Interviewer: A tryptophan sits beside the active-site cysteines of our target, a bacterial thioredoxin, and the binder is a nanobody facing that surface.

The target sequence is: MASEAVVEFTEENFEAEVMQADGPVLVDFWAPWCGPCRAIAPMIDQLASENSDKKVGKLNIDEAPGIAQKYGITGIPTLLVFKNGDVEHSFRGGNTTKAALQEALDASL

The starting nanobody is: QVQLVESGGGLVQAGGSLRLSCAASGFTLSNDDTAWFRRAPGKEREFVAAISLDGSETWYTDSVKGRFTISRDHAKNTVSLQMNSLRPEDTAVYYCARLDYDRSPGILYLERYWGQGTRVTVSA

The predicted pose of the binder on its target:
């Protein structure tokens, strides 16, 4: 269960919440059946809680396949940091660290 | 030669049951998690169910919970999907897939190993 700080990104809200956002947005592309995706969920929850002035959220690739296809998601978890509608940072895999994600969010301010 | 072969599809009335089977040749299914996906006419593939490599964990899409059961038979090197209380909305080609996990960097690759599919048609 994601914390209430974690935004749920969908095909319906992606444009408004991610593409049109004024600041950086971290998107965790995931699926419930993905073991490594679940392993990093607590880290994503913590990051979202600690960065309430930014958007940190998750996109379920089963629920938003068009967005996953648009960004060429061929493996999960994949974490993208968006700024001004562009991908600024990309991280692949569950070995991604909280520190690396925090640094990317800070650098994209 | 590495292959996944699905079987057990067919025509069934709503409320009926089918049991799908996924057999592997050229590799051992229990070395990786295994999933079932389905594709209805004119739609993208969607996740149905998955089972962990040792059989200890299972996952289901919400629309099939309580109706479908995924299971693993290590001795036969197969994974099965028991589908009960079938609905017309379950009509699709069902695919077995090996969930290819690369432990460094800890990523699960999508769409690498798939069978040819087995057709399930559920009549009203």
């Amino acid at each position: 269960m994601a914390s209430e700080a974690v935004v749920e990104f969908t095909e319906e809200n992606f444009e408004a919440e991610v593409m049109q956002a004024d600041g950086p947005v971290l998107v965790d592309f995931w699926a419930p059946w993905c073991g490594p995706c679940r392993a990093i969920a607590p880290m994503i929850d913590q990051l979202a809680s600690e960065n309430s002035d930014k958007k940190v959220g998750k996109l379920n690739i089963d629920e938003a396949p068009g967005i996953a296809q648009k960004y060429g998601i061929t493996g999960i978890p994949t974490l993208l940091v968006f700024k001004n509608g562009d991908v600024e940072h990309s991280f692949r895999g569950g070995n991604t660290t909280k520190a690396a994600l925090q640094e990317a969010l800070d650098a994209s301010l | 030669q590495v292959q996944l072969v699905e079987s057990g599809g067919g025509l069934v009335q709503a409320g009926g049951s089918l049991r799908l089977s996924c057999a592997a040749s050229g590799f051992t299914l229990s070395n990786d998690d295994t999933a079932w996906f389905r594709r209805a006419p004119g739609k993208e593939r969607e996740f149905v169910a998955a089972i962990s490599l040792d059989g200890s964990e299972t996952w289901y899409t919400d629309s099939v919970k309580g109706r479908f059961t995924i299971s693993r038979d290590h001795a036969k090197n197969t994974v099965s999907l028991q589908m009960n209380s079938l609905r017309p909305e379950d009509t699709a080609v069902y695919y077995c897939a090996r969930l290819d996990y690369d432990r460094s960097p800890g990523i699960l690759y999508l769409e690498r190993y798939w069978g040819q599919g087995t057709r399930v048609t559920v009549s009203a």

How do they meet?

Designer: All the structures and outcomes here are computed predictions, and none is an assay measurement. Numbering runs sequentially along each chain, without an antibody scheme.

The tryptophan is target Trp33. Around it lie the binder's framework residues Phe37 and Phe47, Trp59 from the CDR2 loop, and Leu99, Leu108 and Leu110 from CDR3. CDR3 also hydrogen-bonds, backbone to backbone, with target Thr74, Ile76, Gly94 and Asn95. This design is our first reference, and any mutant that outranks the reference replaces it.

Interviewer: What does L99V do, near the start of CDR3?

Designer: It ranks far worse. Binder Leu99 rests against target Trp33, and with valine the model cannot place the nanobody reliably. The shorter side chain may fail to reach the ring, though there are no dependable new contacts to confirm that.

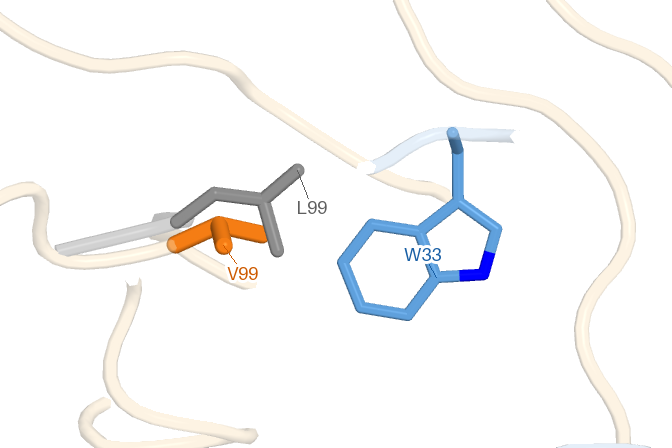
The L99V edit beside target Trp33, with the old side chain in gray, the new one in orange and the target's residues in blue. Here and below, any dashes link polar atoms that lie close in one sampled model; only those that persist from model to model count as bonds in the text.

Interviewer: And L110F, further along that loop?

Designer: This mutant ranks better and becomes the reference. Phenylalanine keeps the leucine's contacts with target Trp33, Ile61, Thr74 and Ile76, including the backbone bond to Thr74, and also reaches Ile73 and Gly75. The larger ring seems to fill this mostly nonpolar pocket more completely.

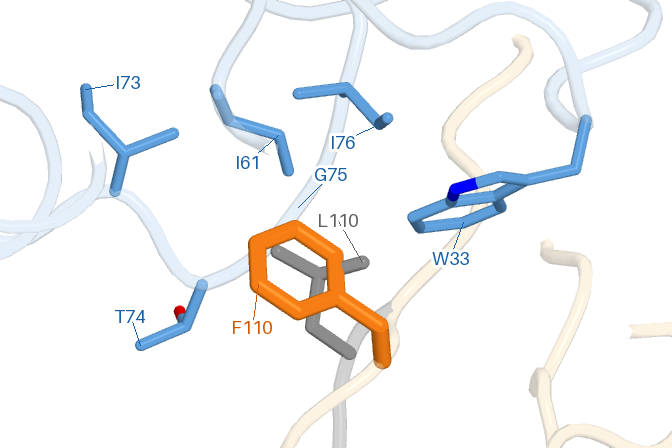
L110F among target Trp33, Ile61, Ile73, Thr74, Gly75 and Ile76.

Interviewer: What about Y109L, next door?

Designer: By the model, it is far less likely to bind. Binder Tyr109 only grazes target Thr74, Gly75 and Arg92, and leucine grazes just Thr74, but the neighbours shift. Binder Leu108, Phe110 and Glu111 lose their packing against target Cys34, Trp33 and Thr74 respectively, while binder Tyr101 picks up Cys34. The tyrosine may be holding the loop in shape.

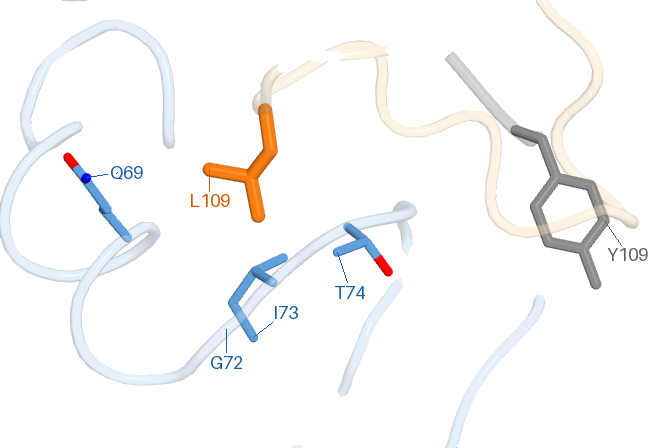
Y109L, with the old binder overlaid on the new pose, near target Gln69, Gly72, Ile73 and Thr74.

Interviewer: Suppose W59L in CDR2 comes with G106S in CDR3.

Designer: The pair ranks far worse. In the reference, binder Trp59 lies against target Pro32 and Trp33 and hydrogen-bonds to the Pro32 backbone, while binder Gly106 shares a backbone bond with target Gly94. The mutant has no trustworthy placement, and either edit could be responsible.

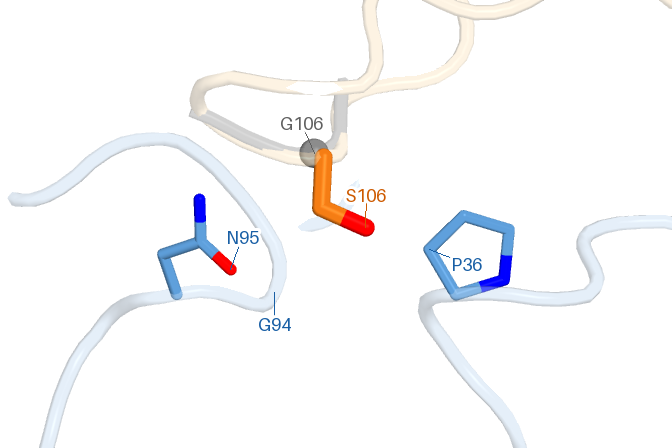
G106S near target Pro36, Gly94 and Asn95.

Interviewer: How do S104D and P105T fare together in CDR3?

Designer: They rank better, and both join Phe110 in the reference. Binder Ser104 only brushes target Asn95, whereas Asp104 hydrogen-bonds to it through its own backbone. Binder Thr105 does likewise, replacing the proline's bonds to the backbone of target Gly94 and Asn95, and binder Arg103 loses its bond to Asn95. The loop may settle more comfortably, but neither edit can take the credit alone.

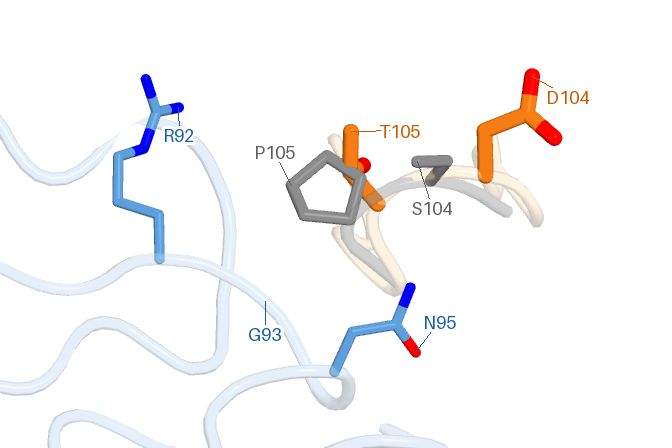
S104D and P105T with target Arg92, Gly93 and Asn95.

Interviewer: What happens with L99I and R103Y, in the same loop?

Designer: That mutant ranks far worse. Isoleucine still touches target Trp33, as leucine does, and tyrosine gives up only the arginine's faint contact with target Asn95. Those contacts don't explain so large a drop. Isoleucine's branching close to the backbone might fit poorly, but the edits aren't separated.

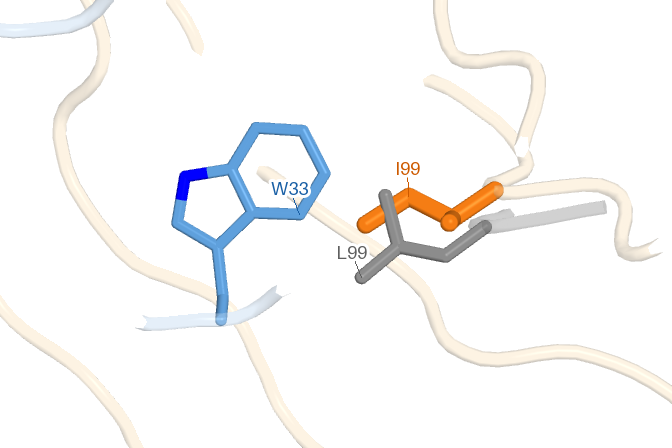
L99I beside target Trp33.

Interviewer: And E57W, in CDR2?

Designer: It ranks worse. Binder Glu57 just reaches target Arg38, while tryptophan lies against both Arg38 and Trp33. Losing a negative charge near the arginine may cost more than the added packing returns.

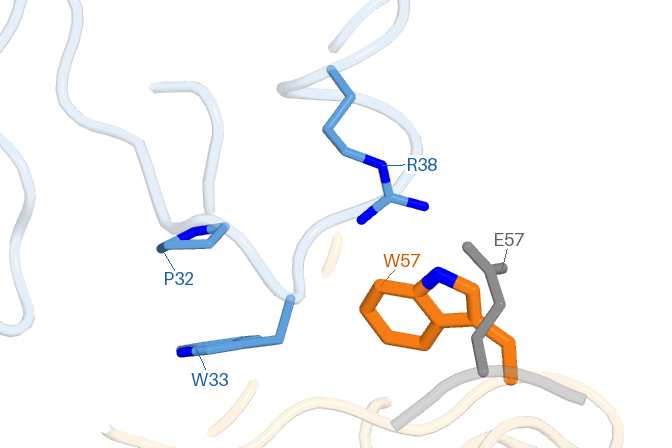
E57W with target Pro32, Trp33 and Arg38.

Interviewer: What about methionines in CDR3, I107M and L108M?

Designer: The ranking hardly moves, so the reference stays. Binder Met107 keeps the isoleucine's contacts with target Gly75, Arg92 and Gly93 and adds Ile76. Binder Met108 keeps target Trp33, Cys34 and the backbone bond to Ile76, and adds Pro36. Hydrogen bonds around target Gly94 and Asn95 also rearrange. Flexible nonpolar side chains appear to be adequate substitutes here.

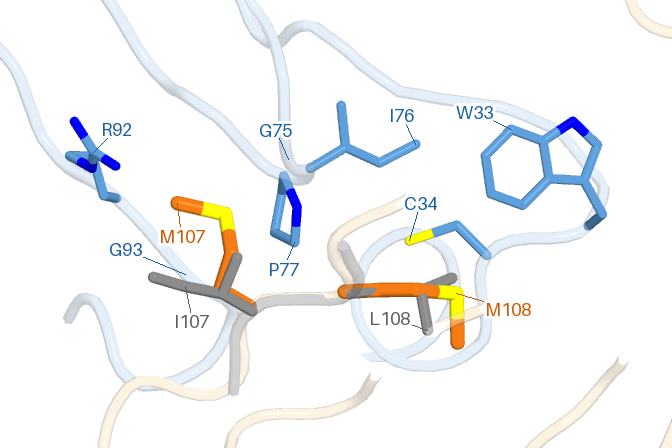
I107M and L108M with target Trp33, Cys34, Gly75, Ile76, Pro77, Arg92 and Gly93.

Interviewer: How does F110Y with E111K compare?

Designer: It ranks about level and isn't kept. Tyrosine occupies the phenylalanine's pocket, also touching target Ile73 and hydrogen-bonding to the backbones of Ile73 and Thr74. Binder Lys111 leans on target Thr74, which the glutamate only skims. The pocket seems to accept either ring, although the two edits could be offsetting each other.

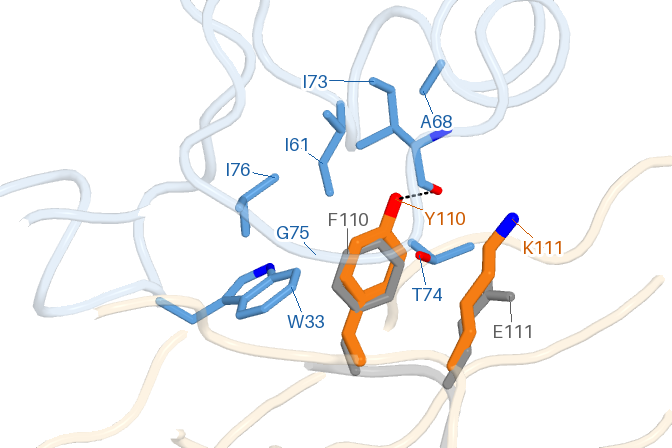
F110Y and E111K with target Trp33, Ile61, Ala68 and Ile73 through Ile76.

Interviewer: What if F110L puts the leucine back?

Designer: The model makes binding less likely. Leucine still meets target Trp33, Thr74 and Ile76 and makes a backbone bond to Thr74, but it lacks the ring's contacts with Ile61 and Gly75. Binder Thr105 also loses its bond to target Asn95. This supports the idea that the pocket prefers a larger occupant.

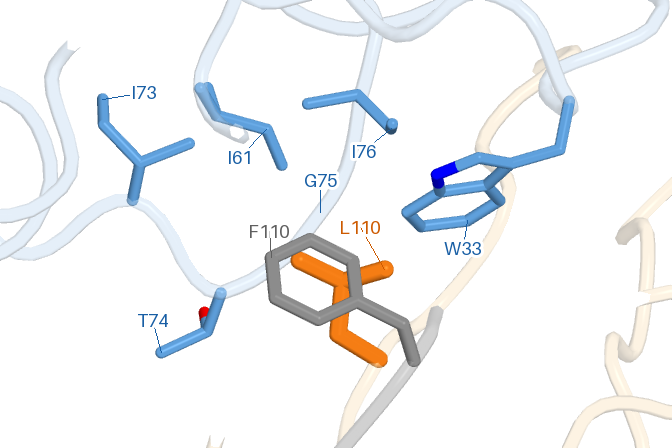
F110L among target Trp33, Ile61 and Ile73 through Ile76.

Interviewer: And asparagine there, F110N?

Designer: That ranks far worse. Of the pocket's contacts, only target Trp33 remains, although binder Tyr109 now rests on target Gly75. A small polar amide is presumably a poor partner for the target's isoleucines.

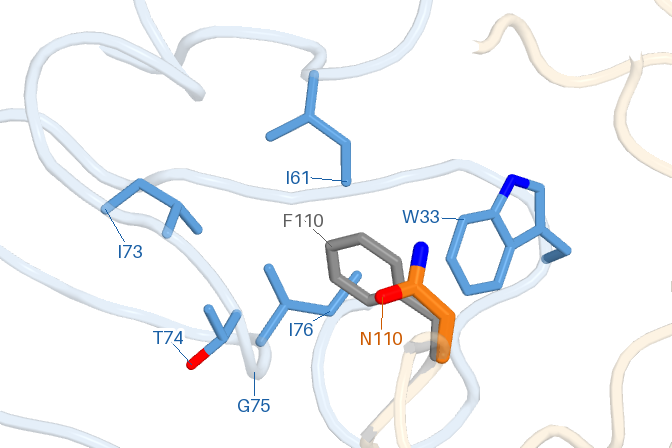
F110N with target Trp33, Ile61 and Ile73 through Ile76.

Interviewer: What comes of Y101F with L108G, both in CDR3?

Designer: A far worse rank. Phenylalanine sits against target Pro36 just as tyrosine does. Binder Gly108 keeps the backbone bond to target Ile76 but has no side chain to cover Trp33 and Cys34, and binder Thr105 switches its bond from target Asn95 to Gly94. The missing leucine is the likelier cause, though this pair cannot establish it.

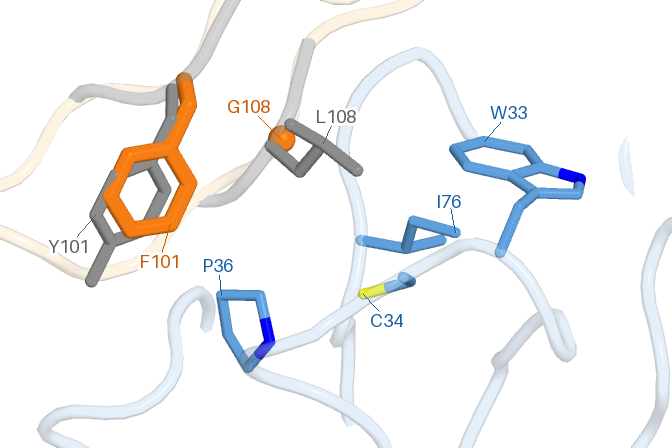
Y101F and L108G with target Trp33, Cys34, Pro36 and Ile76.

Interviewer: And Y101W by itself?

Designer: It is about as likely to bind, by the model, so the tyrosine stays. Tryptophan keeps target Pro36 and extends to Gly35, and binder Leu108 also reaches Pro36. Tyrosine may already cover the useful part of that patch.

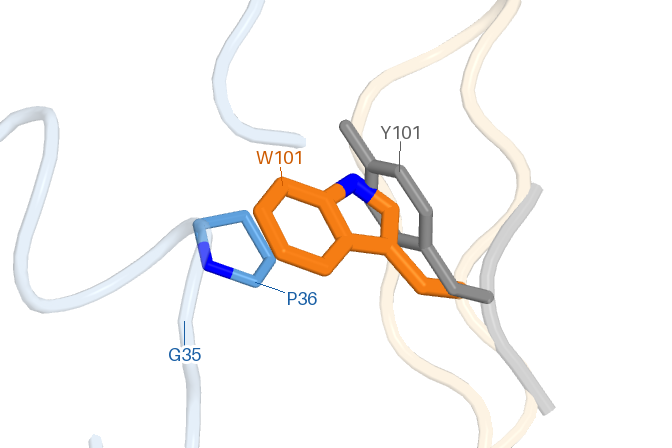
Y101W beside target Gly35 and Pro36.

Interviewer: How about the CDR3 pair G106H and Y109T?

Designer: This mutant ranks worse. Histidine retains the glycine's backbone bond to target Gly94 and adds packing there. Threonine, like the tyrosine it replaces, only skims the target, and binder Thr105 loses its bond to target Asn95. Either edit might disturb the loop's shape.

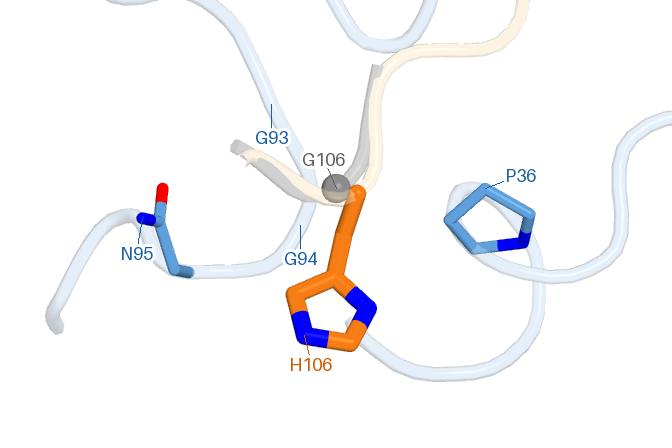
G106H near target Pro36, Gly93, Gly94 and Asn95.

Interviewer: Back in CDR2, what does W59Y do?

Designer: The rank is essentially unchanged, and the reference stands. Tyrosine still covers target Pro32 and Trp33, trading the tryptophan's hydrogen bond to the Pro32 backbone for one to target Arg38. Binder Thr105 gains a bond to the backbone of target Asn95. Either aromatic side chain seems able to combine packing with a polar contact.

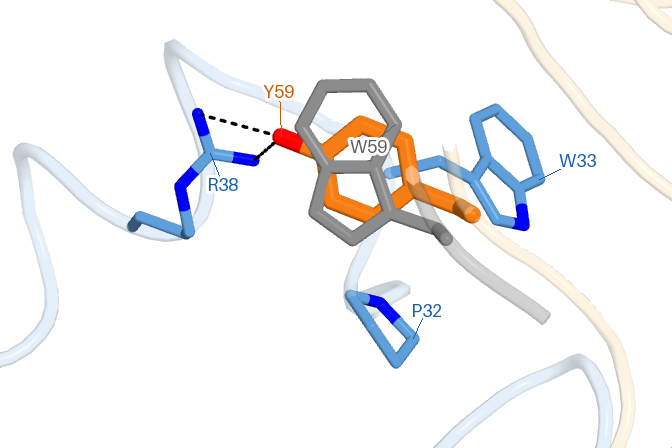
W59Y with target Pro32, Trp33 and Arg38.

Interviewer: And R103W, in CDR3?

Designer: It ranks about the same and isn't carried forward. Both side chains scarcely reach target Asn95. Tolerance of a big ring here suggests that L99I is the costlier edit in the earlier pair with R103Y, though tryptophan is an imperfect stand-in for tyrosine.

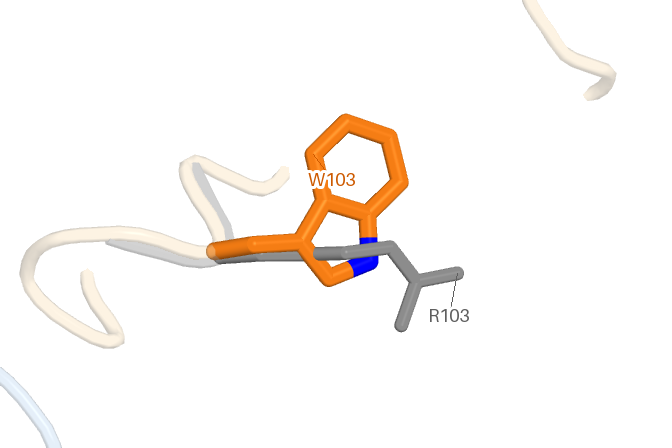
R103W, with no target residue close enough to draw.

Interviewer: What about D104S together with L108K?

Designer: Binding becomes far less likely, by the model. Binder Ser104 loses the aspartate's backbone bond to target Asn95. Binder Lys108 gives up target Trp33, Cys34 and the bond to Ile76, merely brushing Thr74 and Gly75. Binder Thr105 and Gly106 lose hydrogen bonds too, and Phe110 parts from target Gly75. A charge in a nonpolar spot could dislodge the loop, but D104S may contribute.

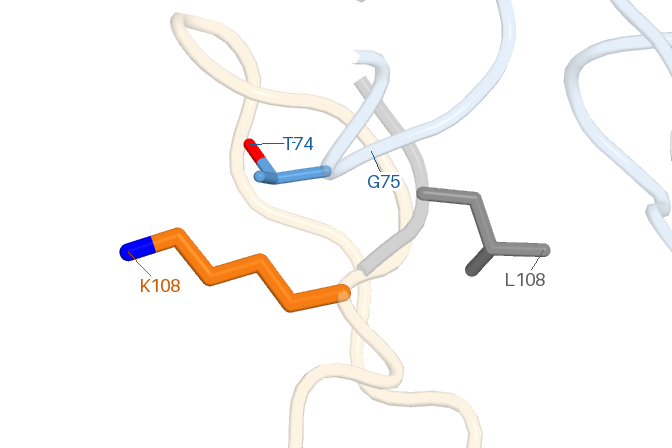
L108K, with the old binder overlaid on the new pose, near target Thr74 and Gly75.

Interviewer: How do G106T and E111Y do, in that same loop?

Designer: They rank worse. Threonine keeps the glycine's backbone bond and adds packing and hydrogen bonds with target Gly94 and Asn95. Tyrosine rests on target Thr74, which the glutamate only grazes, while binder Thr105 loses its bond to Asn95. Contacts mostly increase, so they don't account for the result. The loop may need glycine's backbone freedom.

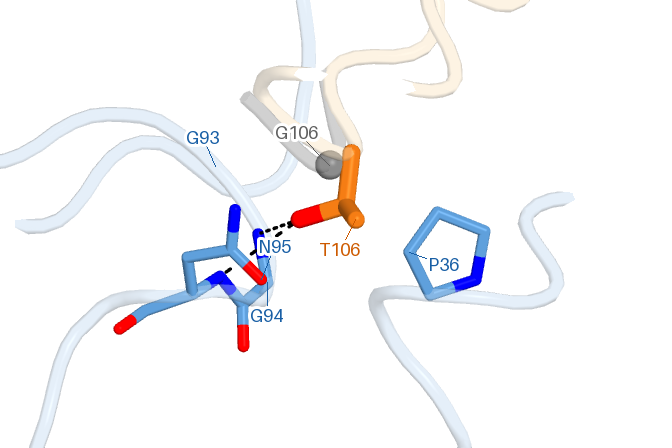
G106T near target Pro36, Gly93, Gly94 and Asn95.

Interviewer: And D32Y, in CDR1?

Designer: It ranks better and becomes the reference. Neither binder Asp32 nor Tyr32 makes lasting contact with the target. Elsewhere, binder Thr105 exchanges its earlier bond to target Asn95 for backbone-to-backbone bonds with Gly94 and Asn95. An indirect effect on CDR3 is plausible, but no direct contact explains the gain.

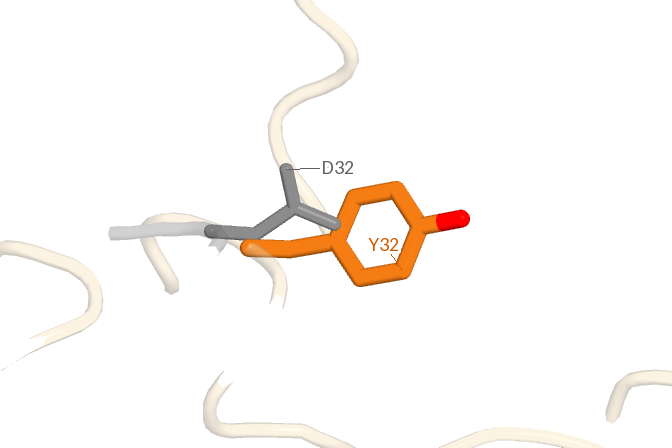
D32Y, with no target residue close enough to draw.

Interviewer: Which design ranks best overall?

Designer: That mutant, carrying D32Y, S104D, P105T and L110F. It ranks far better than the start, and the model is confident about its interface.

Its sequence is: QVQLVESGGGLVQAGGSLRLSCAASGFTLSNYDTAWFRRAPGKEREFVAAISLDGSETWYTDSVKGRFTISRDHAKNTVSLQMNSLRPEDTAVYYCARLDYDRDTGILYFERYWGQGTRVTVSA

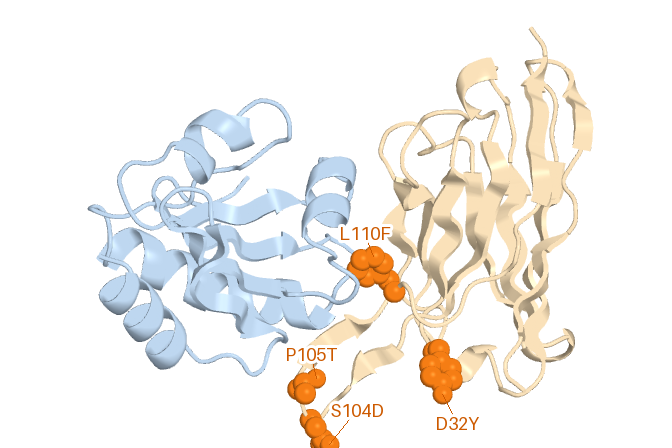
The whole final complex, with the target in pale blue, the binder in pale orange and the side chains that differ from the start as orange spheres.

Interviewer: So what does this target want from a binder?

Designer: The predictions favor a nonpolar enclosure for target Trp33, built here from binder Phe37, Phe47, Ala50, Trp59, Leu99, Leu108 and Phe110. The clearest preference is at binder position 110, where phenylalanine outranks leucine and far outranks asparagine, and tyrosine looks acceptable. Leucine is favored at 99, and tryptophan or tyrosine serves at both 59 and 101. Positions 107 and 108 suit sizeable nonpolar side chains, including methionine.

They also favor a CDR3 shaped to hydrogen-bond with the backbone of target Thr74, Ile76, Gly94 and Asn95. On the binder, that appears to mean Asp104 and Thr105 as a pair, Tyr32 and Tyr109 despite little or no direct contact, and probably Gly106, although its replacements all come with other edits.

By the model, the things to avoid are valine and probably isoleucine at binder position 99, tryptophan at 57, leucine at 109, a small polar residue at 110, and probably glycine or lysine at 108. Extra contacts alone are a poor guide, since several mutants gain them and rank no better.